Client: The target is a glyoxalase/bleomycin resistance protein/dioxygenase from Actinomycetes: MNAPTTTRPGAWPTLSYRDAEAAVRYLTEVVGFTESVVHPGGPDRPIAHAELLWPDGGGIMFGSEPTEPRWSGSAGGPGTGTAYLSTDDVAGVAARVAAAGWTVLRELAETDYGSREFAFLDPEGNAWSVGSYPGAQGG

The starting antibody Fv is: VH: QVQLVQSGAEVKKPGASVKVSCKAFGYTFTFFYLHWVRQAPGQGLEWVGWIKPESGRTNYAQKFQGRVTMTRDTSISTAYMELSRLRSDDTAVYYCARETGEVFGFAIWGQGTMVTVSS VL: DIQMTQSPSSVSASVGDRVTIACRASESVGKFFNWYQQRPGKAPQLLIYAADNLASGVPSRFSGSGSGTDFTLTINSLQPEDFATYYCQQNMSSNSTFGGGTKLEIK

Predicted complex (target, then binder):
């Protein structure tokens, strides 16, 4: 963590959830995010803003989908987001997703280029791919 | 051993407040949500709310909004539930329970605290 | 809130009988669904977690099934210690809810 100099992540997927308090709980417990910031909102948006961090770097932002139509941080609303998560523990995430009874979009498998990957839908239909490929590191 | 130990029984008059404690043993208190559930005599289980001990964030059933306050002291691994403006129908056993990460079952329950509200 | 409708509200049965208890959620809860057993005068105890997994120390005569909205607890070959009240619970949404309970009584 501290050995090499790294750039701070500047890109954060933004999502929306109808029940964002539940999302904080299951994205941390089932998927493996770490809670960083949760700001309460008003009656229209119980969670105004949440940030969850990924153990291998980066994170996501989201809030409650408002009850009246307006922009909530995700242009498509709940269930329209997608993201890729890199981890050395793809099998652990897959096991927890299966135990949660969530929809698996692609079964855990090795790709032609040697990455272990699977994909799933969370309870509100946002899609997640999880793989051992860490992205190009630039080098 | 993992356990939750609650404070003793309370007798209160209508209009008063009660504060029940729940002390955790044998696990890292801040790692798990802690729930409060009550049961009136002869009745079913009724969820009151939860607290996340690390942050102090809470969520309450609508029925208790404005009357319940859940807090914790992480230095002594203890959670509290305070219920104000007590009524006779608040007479119940109040339980604390710890959820587990295995799709959030309550594997550990306190022994319960009887709260009796009578004139 | 997600309503949990449990049926029947009570059942009379004899030792050795097979009993089935149903619970229906008003919206999908996936497998964020649990069963609890409560003996008279005692705190509830986790019986089944994640819809179909036995909690530690629970005998194999208990089984759970279901996903989404419809869930079932089955007790095969009832024993005297199984006469208790059973509760279902969803804990997917931010507000958890319990079913109304099923009291299992000796016939």
């Amino acid at each position: 963590m501290n050995a090499p100099t790294t750039t701070r992540p500047g890109a954060w997927p933004t999502l929306s959830y109808r029940d964002a308090e539940a999302a904080v709980r299951y994205l941390t417990e089932v998927v493996g995010f770490t809670e960083s910031v949760v700001h309460p909102g008003g009656p229209d948006r119980p969670i105004a803003h949440a940030e969850l961090l990924w153990p291998d770097g980066g994170g996501i932002m989201f809030g409650s989908e408002p009850t009246e139509p307006r922009w909530s941080g995700s242009a498509g609303g709940p269930g329209t987001g997608t993201a890729y998560l890199s981890t050395d523990d793809v099998a652990g995430v897959a096991a927890r997703v299966a135990a949660a009874g969530w929809t698996v979009l692609r079964e855990l498998a090795e790709t032609d280029y040697g990455s272990r990957e699977f994909a799933f839908l969370d309870p509100e239909g946002n899609a997640w791919s999880v793989g051992s490929y860490p992205g190009a590191q630039g080098g | 051993q993992v356990q939750l130990v609650q404070s003793g029984a309370e007798v209160k008059k209508p209009g008063a407040s009660v504060k029940v404690s729940c002390k955790a043993f044998g696990y890292t208190f801040t790692f798990f949500y802690l729930h409060w559930v009550r049961q009136a005599p002869g009745q079913g289980l009724e969820w009151v709310g939860w607290i996340k001990p690390e942050s102090g964030r809470t969520n309450y059933a609508q029925k208790f909004q404005g009357r319940v306050t859940m807090t914790r002291d992480t230095s002594i691994s203890t959670a509290y539930m305070e219920l104000s403006r007590l009524r006779s129908d608040d007479t119940a056993v109040y339980y604390c329970a710890r959820e587990t990460g295995e799709v959030f079952g309550f594997a550990i329950w306190g022994q319960g605290t009887m709260v009796t509200v009578s004139s | 809130d997600i309503q949990m409708t449990q049926s029947p509200s009570s059942v009379s049965a004899s030792v050795g009988d097979r009993v089935t208890i149903a619970c229906r959620a008003s919206e999908s809860v996936g497998k964020f669904f649990n069963w609890y057993q409560q003996r008279p005068g005692k705190a509830p105890q986790l019986l089944i977690y994640a819809a179909d997994n036995l909690a530690s120390g629970v005998p194999s005569r208990f089984s759970g099934s279901g996903s989404g909205t419809d869930f079932t607890l089955t007790i095969n070959s009832l024993q005297p210690e199984d006469f208790a009240t059973y509760y279902c619970q969803q804990n997917m949404s931010s507000n958890s809810t319990f079913g109304g309970g099923t009291k299992l009584e000796i016939k």

Where do they meet?

Consultant: On a mostly helical surface. Numbering each chain sequentially, VH meets the target's charged Glu21, Arg25, Glu29 and Glu35, while VL covers a nonpolar patch around target Val30, Ala100, Trp102 and Pro123. All structures and outcomes here are computed and would need experimental testing.

Client: The first trial puts leucine in place of VH Val103 and tyrosine in place of VL Phe32. What happens?

Consultant: VH Val103 has no steady contact, while VL Phe32 rests against target Val30, Ala100 and Trp102. Predicted affinity falls, so the start remains the incumbent, the best design so far. No reliable pose emerges. The added hydroxyl may suit that nonpolar patch poorly, but this trial cannot separate the changes.

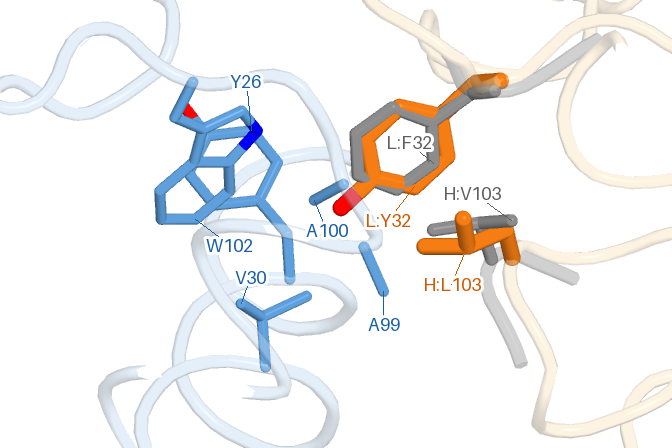
VH Leu103 and VL Tyr32 near target Val30, Ala100 and Trp102, with old side chains gray, new ones orange and target residues blue. The close-ups each come from a single predicted structure, whose polar contacts are dashed; the text follows the consensus of the predictions, so the two can differ.

Client: What about leucine in place of VH Tyr33, with glycine in place of VL Ala50?

Consultant: The tyrosine, in CDR-H1, lies against target Arg25, and the alanine grazes target Ala99. This pair ranks far worse and cannot be placed with confidence. Losing an aromatic face against arginine is a plausible cause, though the glycine may contribute.

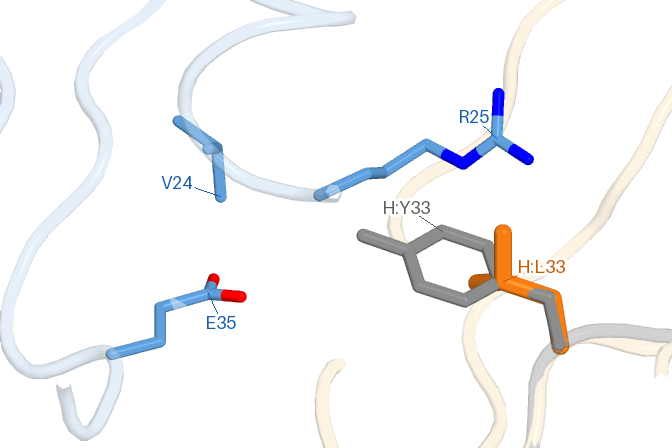
Leucine in place of VH Tyr33, overlaid on the incumbent's pose beside target Val24, Arg25 and Glu35.

Client: And leucine in place of VL Met92?

Consultant: That CDR-L3 methionine touches target Pro123. Predicted affinity rises, making this the incumbent. Leucine keeps the proline contact and also reaches target Tyr26, so its branched shape probably fits this nonpolar spot more snugly.

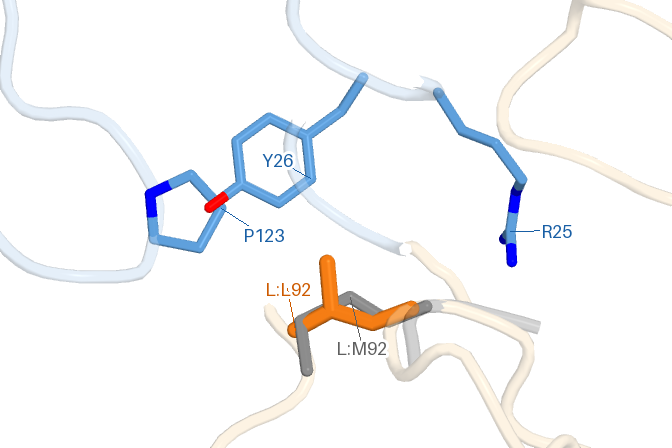
Leucine in place of VL Met92, with target Arg25, Tyr26 and Pro123.

Client: How does leucine in place of VL Lys31 fare?

Consultant: The lysine lies along target Ala100 and Gly101, with a backbone-to-backbone hydrogen bond to Ala100. The change is expected to reduce affinity sharply and is dropped. There is no dependable pose to explain it. Leucine could make the same backbone bond, so lysine's charge or slender shape may be what matters.

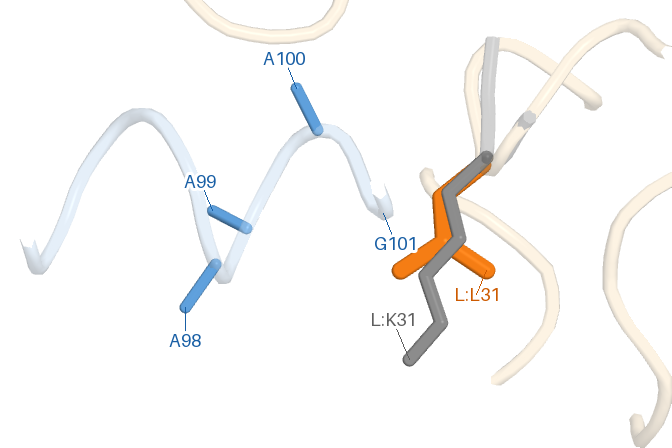
Leucine in place of VL Lys31, beside target Ala99, Ala100 and Gly101.

Client: Next is tyrosine in place of both VH Phe104 and VL Phe32.

Consultant: In the incumbent, VH Phe104 contacts target Arg25, Tyr26 and Glu29, and VL Phe32 contacts target Ala100 and Trp102. Predicted affinity falls steeply, and the binding mode is uncertain. Burying a hydroxyl without a partner is costly, which could apply at either position.

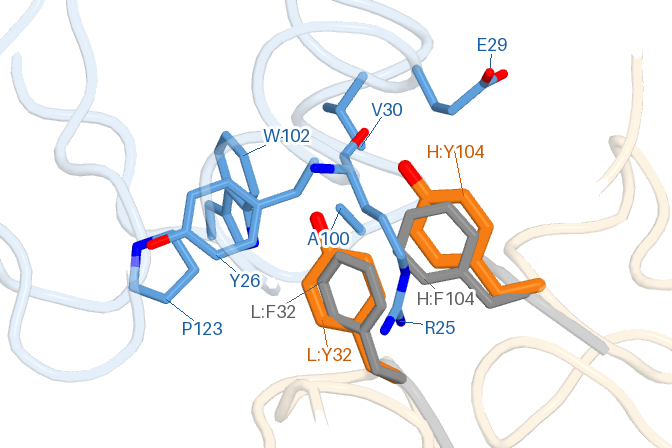
Tyrosines in place of VH Phe104 and VL Phe32, overlaid on the incumbent's pose near target Arg25, Glu29, Ala100 and Trp102.

Client: What of aspartate in place of VH Tyr33, with arginine in place of VH Thr58?

Consultant: The tyrosine leans on target Arg25, and the threonine has no lasting contact. The variant ranks far worse, without a trustworthy pose. Both trials that remove VH Tyr33 lose heavily, suggesting that its ring serves better than even an opposite charge, but neither isolates it.

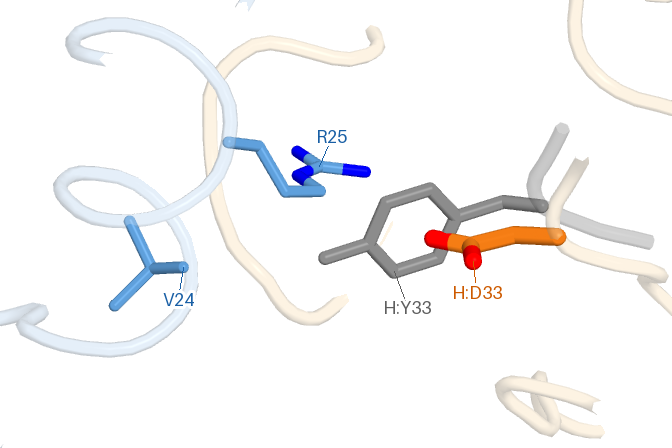
Aspartate in place of VH Tyr33, near target Val24 and Arg25.

Client: And phenylalanine in place of VH Val103?

Consultant: In the incumbent, this CDR-H3 valine touches target Ala100. The change is expected to enhance affinity and is carried forward. The ring spans target Ala99 and Ala100. That wider nonpolar coverage apparently outweighs losing the contact of VH Phe104 with target Tyr26 and the backbone hydrogen bond from VL Ser93 to target Arg25.

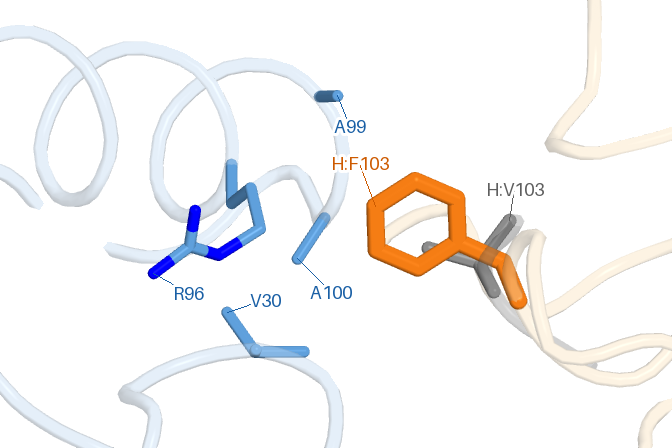
Phenylalanine in place of VH Val103, with target Val30, Arg96, Ala99 and Ala100.

Client: What does valine in place of VL Phe32 do?

Consultant: The ring sits against target Val30, Ala100 and Trp102. Predicted affinity is about unchanged, and the incumbent stays. Valine only brushes Ala100, but VL Leu92 and Ser93 gain backbone hydrogen bonds to target Arg25, which may compensate.

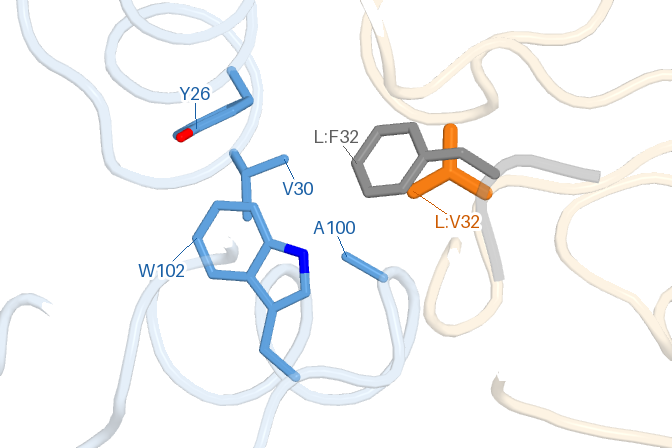
Valine in place of VL Phe32, with target Tyr26, Val30, Ala100 and Trp102.

Client: How about lysine in place of VH Trp50?

Consultant: This CDR-H2 tryptophan rests on target Glu21. Lysine ranks far worse and yields no convincing pose. Although it might pair with the glutamate, it would also bring positive charge near target Arg25, and repulsion may dominate.

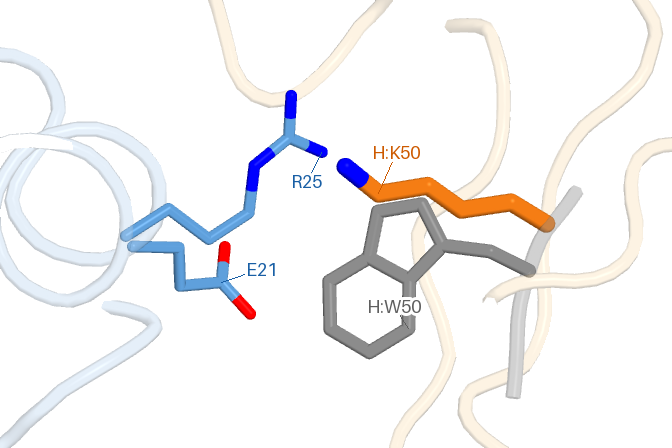
Lysine in place of VH Trp50, beside target Glu21 and Arg25.

Client: And asparagine in place of VH Trp50?

Consultant: The same contact with target Glu21 is at stake. This variant ranks about level, so tryptophan stays. Asparagine merely skims target Arg25, suggesting that the large ring is dispensable and that lysine's trouble lies in its charge or length.

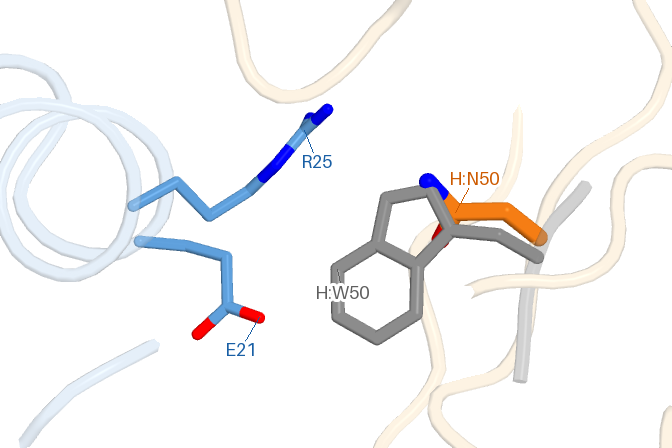
Asparagine in place of VH Trp50, beside target Glu21 and Arg25.

Client: What about tyrosine in place of VL Phe32, alone?

Consultant: The phenylalanine covers target Val30, Ala100 and Trp102. Predicted affinity falls sharply. Tyrosine still meets Ala100 and Trp102 but loses Val30. Since valine is tolerated with less contact, the hydroxyl's polarity or bulk is the likelier problem. It may also have hurt both earlier pairs containing this change.

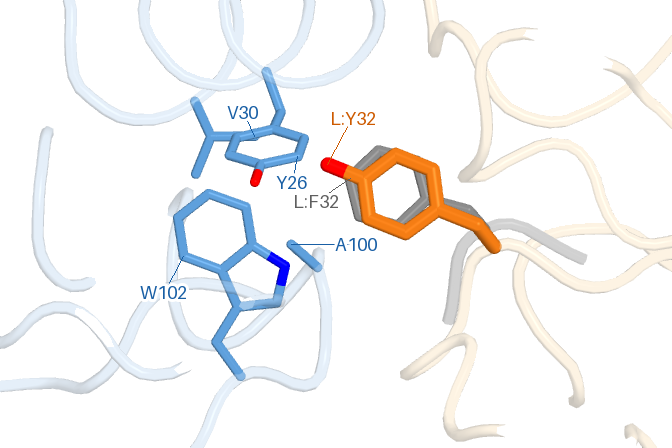
Tyrosine in place of VL Phe32, with target Tyr26, Val30, Ala100 and Trp102.

Client: Next come lysine in place of VH Glu102 and leucine in place of VH Phe106.

Consultant: Neither original residue holds a steady target contact. The pair ranks better and becomes the incumbent. The lysine lightly touches target Glu29, while the leucine makes no stable contact. Reversing a negative charge near that glutamate may help, as may reshaping CDR-H3, but neither change can take sole credit.

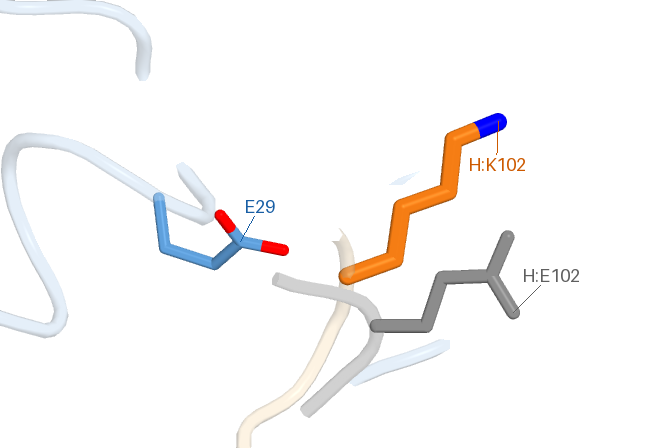
Lysine in place of VH Glu102, near target Glu29.

Client: And glycine in place of VH Thr100?

Consultant: The threonine has no regular partner on the target. Predicted affinity holds roughly steady, and the change is not kept. Glycine has no partner either, and VL Phe32 loses a contact with target Tyr26 at little apparent cost.

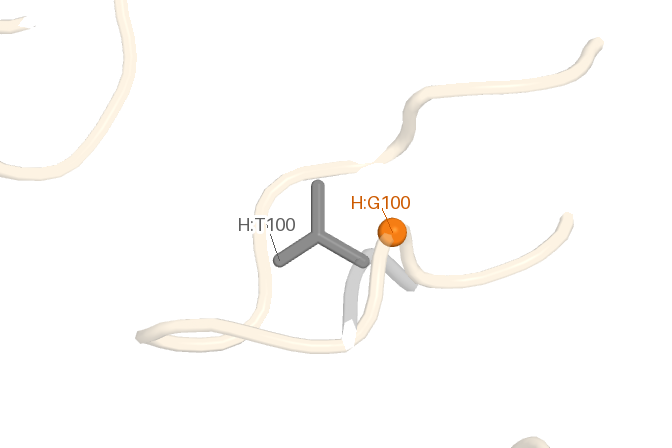
Glycine in place of VH Thr100, with no target residue close enough to draw.

Client: What about glutamate in place of VH Phe31?

Consultant: This CDR-H1 phenylalanine makes no consistent target contact. Predicted affinity rises, and the variant becomes the incumbent. Glutamate makes none either, so the contacts do not explain the gain.

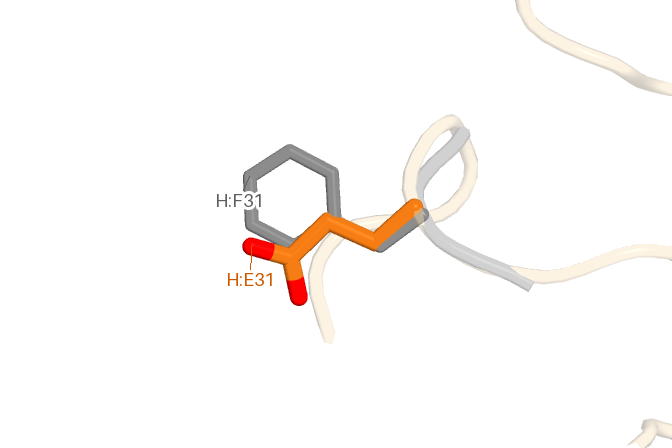
Glutamate in place of VH Phe31, with no target residue near enough to show.

Client: Which design ranks best overall?

Consultant: The one carrying VL Leu92 with VH Glu31, Lys102, Phe103 and Leu106. It ranks far better than the start, with a confidently predicted interface: VH: QVQLVQSGAEVKKPGASVKVSCKAFGYTFTEFYLHWVRQAPGQGLEWVGWIKPESGRTNYAQKFQGRVTMTRDTSISTAYMELSRLRSDDTAVYYCARETGKFFGLAIWGQGTMVTVSS VL: DIQMTQSPSSVSASVGDRVTIACRASESVGKFFNWYQQRPGKAPQLLIYAADNLASGVPSRFSGSGSGTDFTLTINSLQPEDFATYYCQQNLSSNSTFGGGTKLEIK

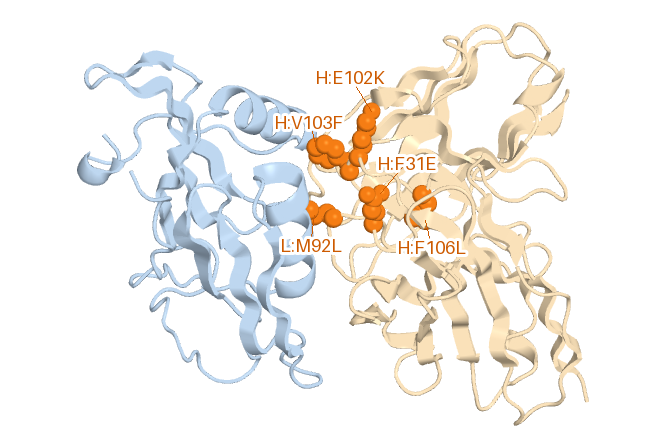
The final complex, with the target pale blue, the binder pale orange and side chains that differ from the start as orange spheres.

Client: So what does this target want from a binder?

Consultant: On the charged side, the predictions favor rings and complementary charges. VH Tyr33 and Phe104 flank target Arg25, which forms a salt bridge with VH Glu99. VH Arg57 pairs with target Glu21 and Glu35, and VH Lys52 with Glu35, while VL Ser94 hydrogen-bonds to target Asp19. No trial varies those polar partners.

On the nonpolar side, they favor VH Phe103 over target Val30, Ala99 and Ala100, and VL Leu92 against target Tyr26 and Pro123. VL position 32 accepts phenylalanine or valine, and VH position 50 tryptophan or asparagine. The predictions argue against tyrosine at VL 32, leucine at VL 31, lysine at VH 50 and, less certainly, removing the ring at VH 33.